The target is a transcriptional regulator from Archaea, possibly a single domain of the full protein.

Target sequence: MKHIRRVREYLRRTPVADFRSISLLLPDRGYASVLMNHLLRRGEVRRISRGYYTVHSDPSLLVYCLKPAYLGLQDALSFHNLWEQETVPVILTTRRVRVGVREVLGQNVWVRRISPRYFFGYEYLRSGELLLPVSDLEKTLIDLVYFGEMREELVGEFRRRVNREKLERYLRRYEPSFRGRVLGLLE

Starting binder sequence: YRRQLEAIRAYLRAKGLRFRLLRIEKRGDITDFIVVTDDGVKWVFRFLRDRGRNYLPFAMILPQ

Folding the sequences together gives this model.
Amino acid sequence: MKHIRRVREYLRRTPVADFRSISLLLPDRGYASVLMNHLLRRGEVRRISRGYYTVHSDPSLLVYCLKPAYLGLQDALSFHNLWEQETVPVILTTRRVRVGVREVLGQNVWVRRISPRYFFGYEYLRSGELLLPVSDLEKTLIDLVYFGEMREELVGEFRRRVNREKLERYLRRYEPSFRGRVLGLLE
Amino acid sequence: YRRQLEAIRAYLRAKGLRFRLLRIEKRGDITDFIVVTDDGVKWVFRFLRDRGRNYLPFAMILPQ
């Protein structure tokens, strides 16, 4: 059927598709609802959260359902190869949604809130065939300190690896006392 | 902390490791278990309490 082929093509090139966008490819929302339920029953798509669909199995894709958002904190440490570790996805979002643990695609994801003022310092990194927004090394350090989750054992590795000029540019957005706290850790 | 220690034991057993608990660090709903495995490696296992359940969202080898 021509409509199902259009939806399948869209889902192949879109990491996460919302119901509104799918509906625009189809005659109406009623048709879209029936078709998506059909694809769900066949196992061709997965519902990552209410109104969001994916053909992928990566729970990190919840980050696209909670925009503006990026993967950060302990999850970002893995992306930067700082330590051998296993973590659930950790999402920092500016949206006013429930923080805490969510089950997504059978796995736990930790949702946390960050002020829009501090929503910066992320980059898109490849994970398999997906691109995911992840805090860079300097922002990961800042966020760990800001959330009170920096560990003394990690300080030496950050001291060795962070770009000091970039870190100082990022810290201009923060209060002087916090900026001093972050820079003081690296001394 | 019996349930969290069982979860750590199961996780490390799957990797062929046994462990000894060094200390527990609690801050609100986050509880960190610092352990040493029989190969001498230190780990932090973080548990997050959310709506009455404990989740293990994080396991990391600590630098020596």
């Amino acid at each position: 059927m021509k409509h199902i082929r259009r939806v399948r093509e869209y889902l192949r090139r879109t990491p996460v598709a919302d119901f509104r966008s799918i509906s625009l490819l189809l005659p109406d929302r009623g048709y879209a609802s029936v078709l998506m339920n059909h694809l769900l029953r066949r196992g061709e798509v997965r519902r990552i959260s209410r109104g969001y669909y994916t053909v992928h199995s990566d729970p990190s894709l919840l980050v696209y359902c909670l925009k503006p958002a990026y993967l950060g904190l302990q999850d970002a440490l893995s992306f930067h190869n700082l330590w051998e570790q296993e973590t659930v996805p950790v999402i920092l979002t500016t949206r006013r949604v429930r923080v805490g643990v969510r089950e997504v695609l059978g796995q736990n994801v930790w949702v946390r809130r960050i002020s829009p003022r501090y929503f910066f310092g992320y980059e898109y990194l490849r994970s398999g065939e997906l691109l995911l927004p992840v805090s860079d090394l300097e922002k990961t350090l800042i966020d760990l300190v800001y959330f009170g989750e920096m560990r003394e054992e990690l300080v030496g590795e950050f001291r060795r690896r962070v770009n000091r000029e970039k870190l100082e540019r990022y810290l201009r957005r923060y209060e002087p006392s916090f900026r001093g706290r972050v820079l003081g850790l690296l001394e | 902390y019996r349930r969290q220690l069982e979860a750590i034991r199961a996780y490390l057993r799957a990797k062929g490791l046994r462990f000894r608990l060094l200390r527990i660090e609690k801050r609100g709903d986050i509880t960190d278990f610092i352990v040493v495995t029989d190969d001498g490696v230190k780990w932090v296992f973080r548990f997050l309490r959310d709506r009455g359940r404990n989740y293990l969202p994080f396991a990391m080898i600590l630098p020596q």

The site includes a loop running from L82 to V88, a strand surface bearing V101, N108 and W110, and a charged patch formed by E149, R151 and E153. The binder has 64 residues, so any higher number belongs to the target.

All structures and effects here are computed predictions, and none has been checked by experiment. Each round makes swaps in the reference, the best binder so far.

## Round 1

What happens with V to E at position 36, V to A at position 44 and F to G at position 58?

Result: The variant is predicted to bind better and becomes the reference. In the binder's last strand, F58 lay against target Q74 and T87, which glycine only grazes. Q74 now hydrogen bonds with binder R46 and the backbone of P57, so removing the ring may make room for them. A44 eases away from R151, and position 36 stays off the interface. No single swap can take the credit.

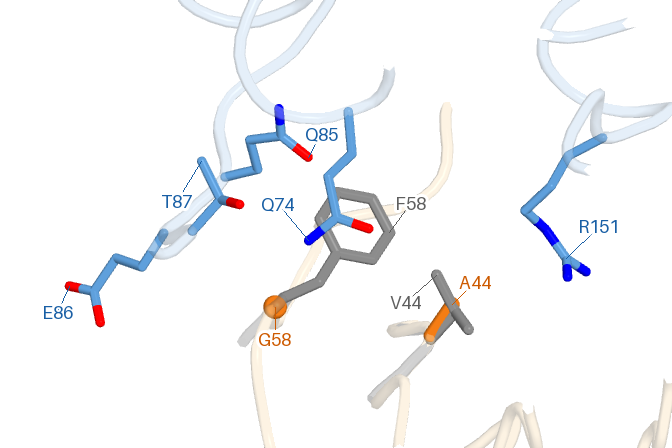
F to G at position 58 and V to A at position 44 near Q74, T87 and R151, with old side chains gray, new ones orange and target residues blue. Only one of the repeated predictions is pictured each time, with dashes for its possible hydrogen bonds; the text goes by what most predictions agree on, which may be fewer bonds.

## Round 2

How do Q to E at position 4, A to R at position 10 and I to T at position 61 fare?

Result: Together they are expected to enhance affinity, and all are kept. Positions 4 and 10, in the binder's helix, have no lasting target contact. I61 rested against target E84, with a backbone hydrogen bond to W83. T61 instead bonds to the E84 backbone through both its own backbone and its hydroxyl, a plausible source of the gain.

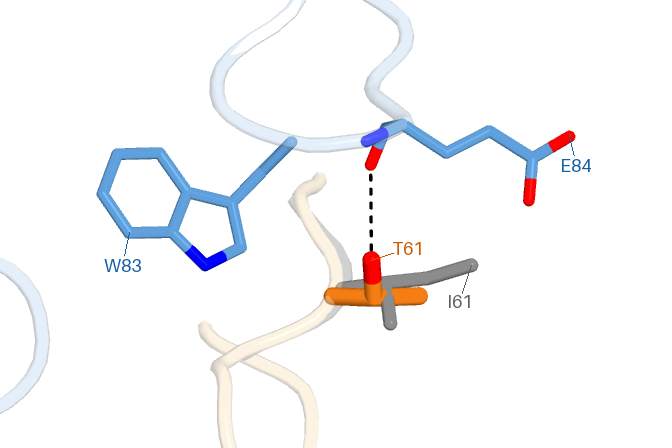
I to T at position 61, beside target W83 and E84.

## Round 3

What about R to M at position 23 and M to E at position 60?

Result: The pair is expected to hurt badly, so the reference stands. The variant cannot be placed reliably on the target, leaving only the old contacts as clues. Binder R23 formed a salt bridge with E153, which methionine cannot do. M60 lay against W83 and Q85, where a charged glutamate may be costly to bury.

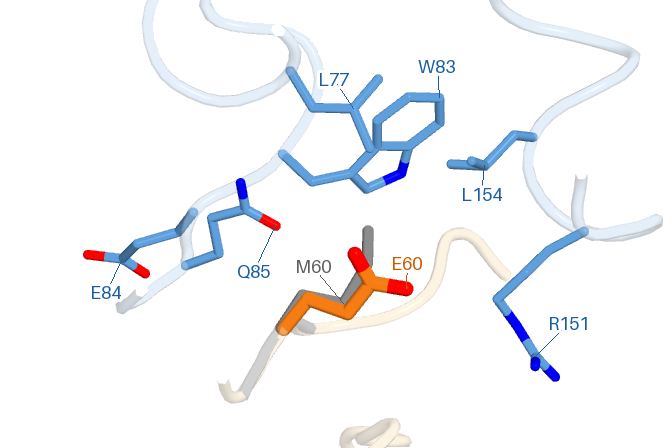
M to E at position 60, with the variant laid onto the earlier design's pose near target W83, Q85 and L154.

## Round 4

What follows from I to F at position 30, A to V at position 44 and R to E at position 51?

Result: Predicted binding is far worse, and the swaps are dropped. Binder R51 lay along target R98 and hydrogen bonded to the V101 backbone. Glutamate looks like a natural partner for R98, yet it makes no lasting contact. F30 keeps W110 but loses E149, while valine at 44 touches R151 much as alanine does here. P57 also loses Q74 and W110.

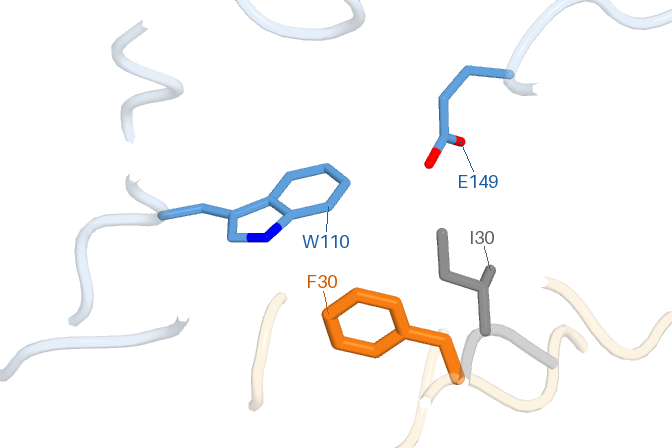
I to F at position 30, beside target W110 and E149.

## Round 5

How does the binder take R to S at position 27, I to T at position 30 and T to L at position 61?

Result: It is predicted to bind much worse, and the reference stays. No dependable complex emerges. Serine probably cannot reach the target's G148 backbone as R27 did, threonine offers W110 less nonpolar surface than I30, and leucine lacks the hydroxyl that T61 offered E84.

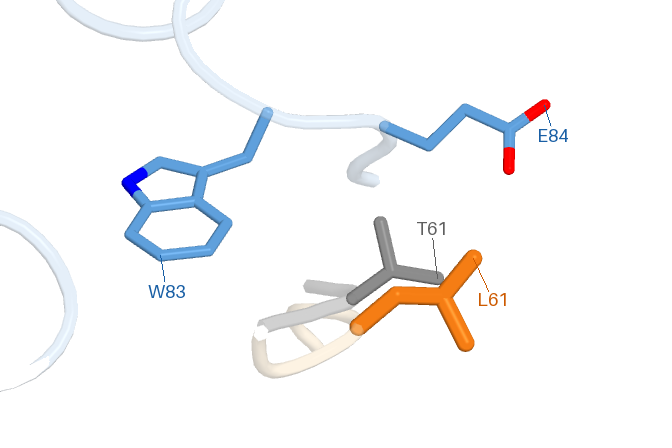
T to L at position 61, next to target W83 and E84.

## Round 6

What comes of E to D at position 25, R to E at position 51 and P to A at position 63?

Result: These are expected to reduce affinity sharply and are discarded. The binding arrangement becomes uncertain. E25 paired with target R151, and P63, near the binder's end, sat against W83 and E153; both replacements are smaller. Glutamate at 51 again removes the side chain that bonded to V101, though it has other swaps alongside it both times.

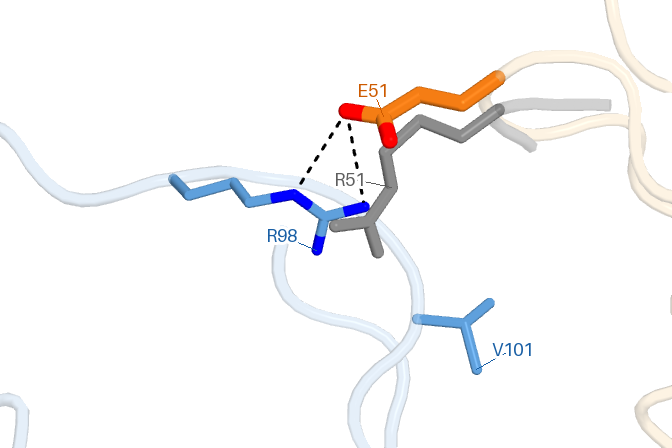
R to E at position 51, near target R98 and V101.

## Round 7

What do R to V at position 23 and L to V at position 48 do?

Result: They are expected to hurt considerably, leaving the reference unchanged. V23 loses contact with the target, removing the E153 salt bridge along with a like-charge approach to R151. V48 still touches W110, as leucine did, but P57 loses its side-chain contact with V88. With round 3, this suggests the salt bridge outweighs the nearby repulsion.

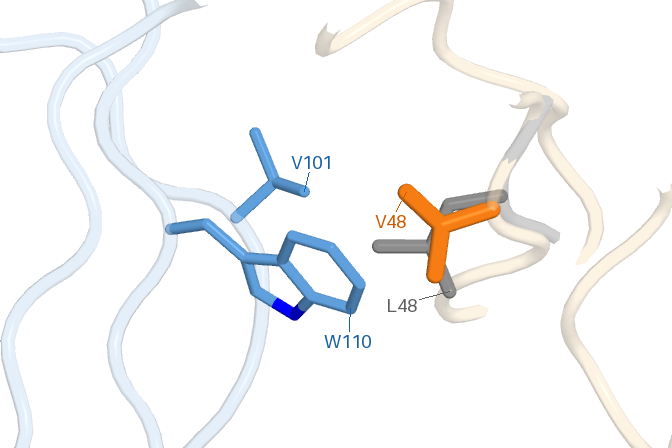
L to V at position 48, near target V101 and W110.

## Round 8

What if we make I to R at position 30, R to H at position 46 and T to H at position 61?

Result: Expected affinity falls steeply, so none is kept. R30 preserves the isoleucine's contacts and adds a salt bridge to target E149. However, H46 gives up all that arginine did from the binder's third strand: hydrogen bonding to Q74, touching W110 and pairing with E149. H61 loses the E84 bonds and just brushes W83. One new charge pair apparently cannot cover these losses.

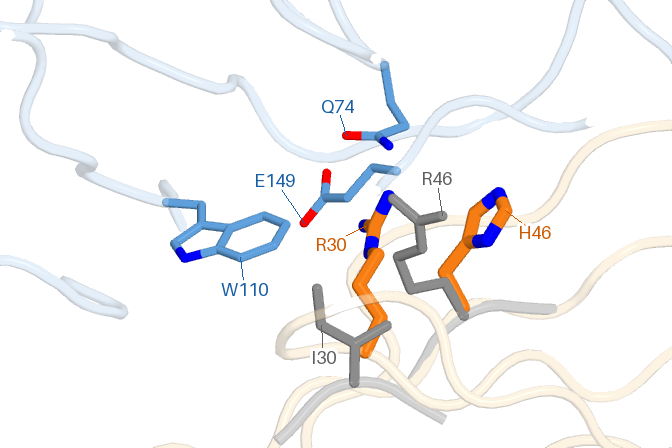
I to R at position 30 and R to H at position 46, with target Q74, W110 and E149.

## Round 9

Where do R to Y at position 46, Y to R at position 55 and A to V at position 59 lead?

Result: This variant is predicted to bind worse and is set aside. Y46 rests on target Q74 and hydrogen bonds to T87, but cannot form the E149 salt bridge. R55 only skims V101 and N108, which tyrosine's ring covered. V59 retains the backbone bond to E86. Binder R27 and G28 gain hydrogen bonds, while E25 loses R151 and P57 loses Q74.

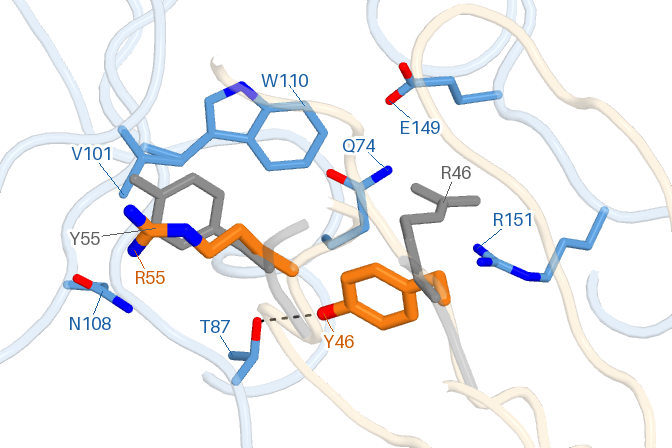
R to Y at position 46 and Y to R at position 55, among target Q74, T87, V101, N108 and E149.

## Round 10

How about P to M at position 57, G to R at position 58 and M to R at position 60?

Result: The trio is expected to hurt severely, and the reference holds. The prediction offers no trustworthy placement. P57 nestled against target V88 and W110, with backbone bonds to Q74, T87 and V88, and proline's rigidity may organize that stretch. Arginines would bring bulk and charge to the space at 58 and to the methionine's spot on W83.

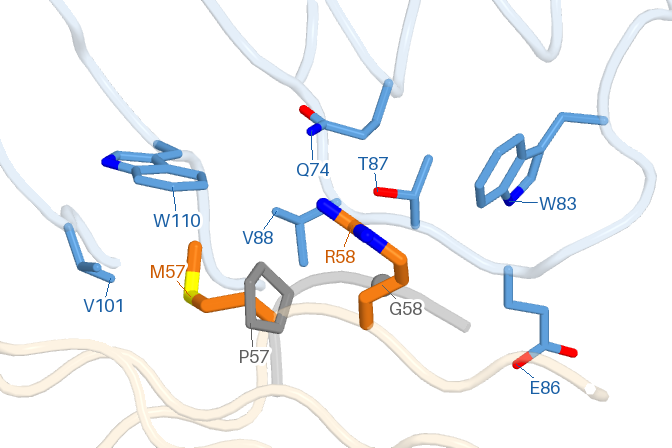
P to M at position 57 and G to R at position 58, near target Q74, T87, V88 and W110.

## Round 11

What is the effect of E to D at position 25 and R to K at position 51?

Result: Both charges are preserved, but the swaps are expected to reduce affinity and are not kept. D25 still pairs with target R151. K51 remains near the like-charged R98 while losing the close contact with it and the hydrogen bond to V101. Arginine's flat, bond-donating tip seems to matter more here than its charge.

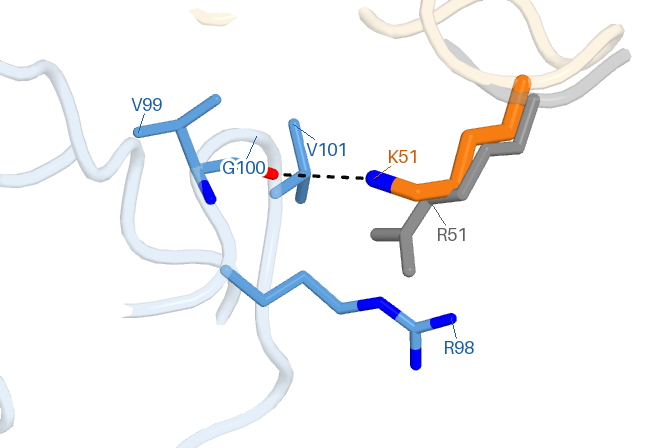
R to K at position 51, alongside target R98 through V101.

## Round 12

What happens after D to A at position 32, Y to T at position 55 and P to R at position 63?

Result: The binder is predicted to bind far worse, so the reference remains. Its position on the target is unresolved. Alanine cannot replace the D32 salt bridge to R151, threonine is probably too small to cover V101 and N108, and arginine puts a long, flexible chain where proline met W83 and E153.

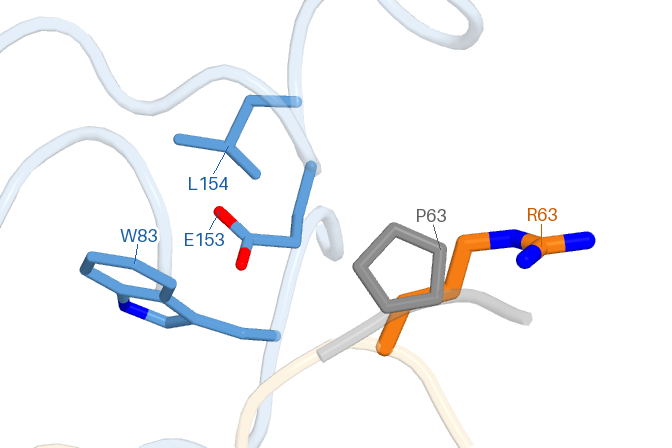
P to R at position 63, near target W83, E153 and L154.

## Round 13

How do V to T at position 41 and N to L at position 54 turn out?

Result: They are expected to help, giving a new reference. Neither strand position holds a target contact before or after, so the contacts offer no direct explanation. The interface does shift: binder W43 and T61 now lie against Q85 in place of M60, and the A59 backbone bonds to W83. T61 loses its bonds to the E84 backbone, though it still hydrogen bonds to that residue.

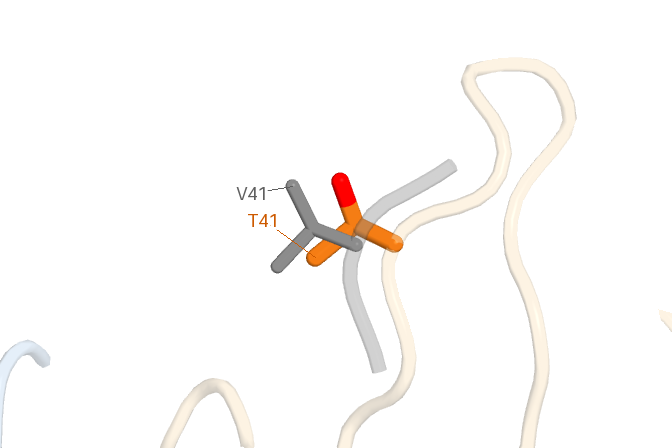
V to T at position 41, with no target residue close enough to draw.

## Round 14

What about D to E at position 32, R to P at position 46 and L to Y at position 48?

Result: A large drop in affinity is predicted, and the swaps are dropped. No reliable binding mode is found. Proline cannot make the R46 links to target Q74 and E149, and tends to disrupt strands. Tyrosine may crowd W110 where leucine fitted, while the longer acid at 32 may meet R151 differently.

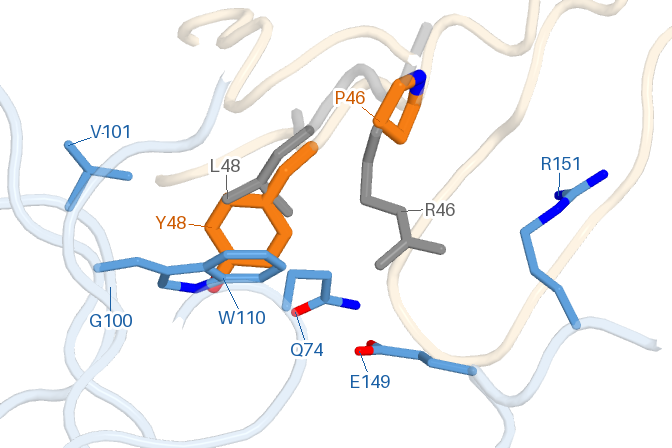
L to Y at position 48 and R to P at position 46, near target Q74, W110 and E149.

## Round 15

What do W to S at position 43, Y to S at position 55 and M to I at position 60 bring?

Result: They are expected to hurt greatly, and the reference is retained. The modelled complex is too uncertain to read. The serines remove rings that covered target Q85, V101 and N108, and branched isoleucine may fit W83 less well than flexible methionine.

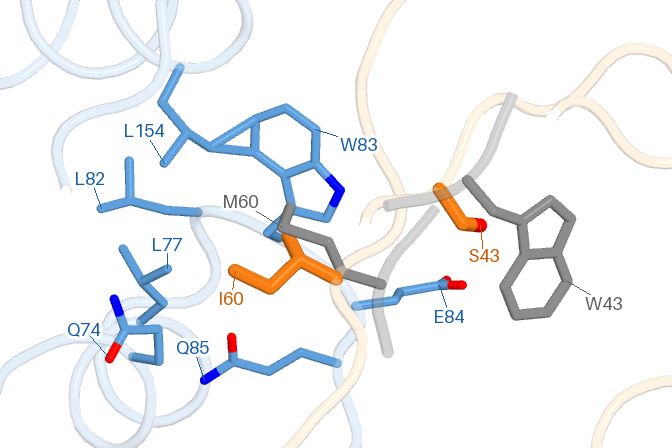
M to I at position 60 and W to S at position 43, near target W83 and Q85.

## Round 16

How does the binder respond to G to I at position 58 and T to I at position 61?

Result: It is predicted to bind much worse, and neither swap stays. I58 presses against target Q74 and W110, while binder R46 loses its Q74 hydrogen bond and comes near the like-charged R112. This echoes the crowding inferred in round 1. I61 still touches Q85 but loses the hydrogen bond to E84.

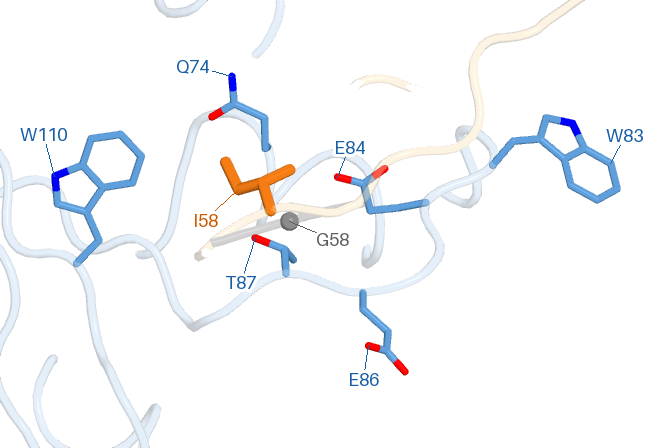
G to I at position 58, among target Q74, T87 and W110.

## What this target wants

The best design comes from round 13 and carries the swaps of rounds 1, 2 and 13. It has a confidently modelled interface and is predicted to bind far better than the starting binder.

Final binder sequence: YRRELEAIRRYLRAKGLRFRLLRIEKRGDITDFIVETDDGTKWAFRFLRDRGRLYLPGAMTLPQ

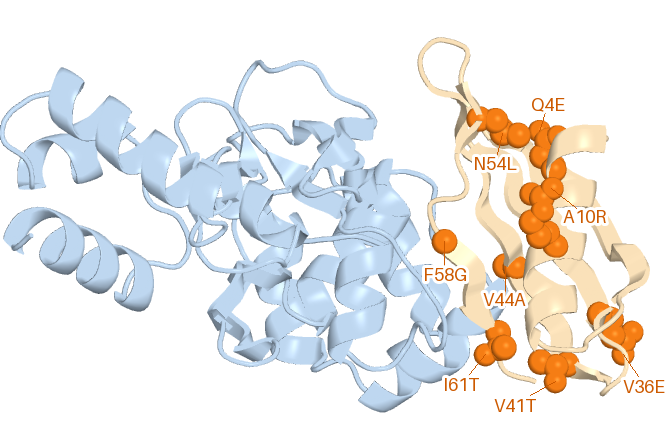
The whole final complex, with the target pale blue, the binder pale orange and side chains that differ from the start as orange spheres.

Because swaps came in groups, preferences at single positions are inferences. Along the target's loop, the predictions favor close backbone pairing through binder P57 and A59, with glycine at 58 leaving Q74 accessible. They favor methionine at 60 against W83, tryptophan at 43 against Q85 and a small polar threonine at 61 by E84.

On the target's strands, they favor aliphatic I30 and L48 against W110, and an aromatic Y55 over V101 and N108. Arginine is preferred at 51 for the V101 backbone, at 46 for Q74 and E149, and at 23 for E153. Acids at 25 and 32 pair with R151.

The predictions argue against bulk at 58, charge at 60, losing the ring at 55, and replacing those three arginines, even though each sits near a positive target residue.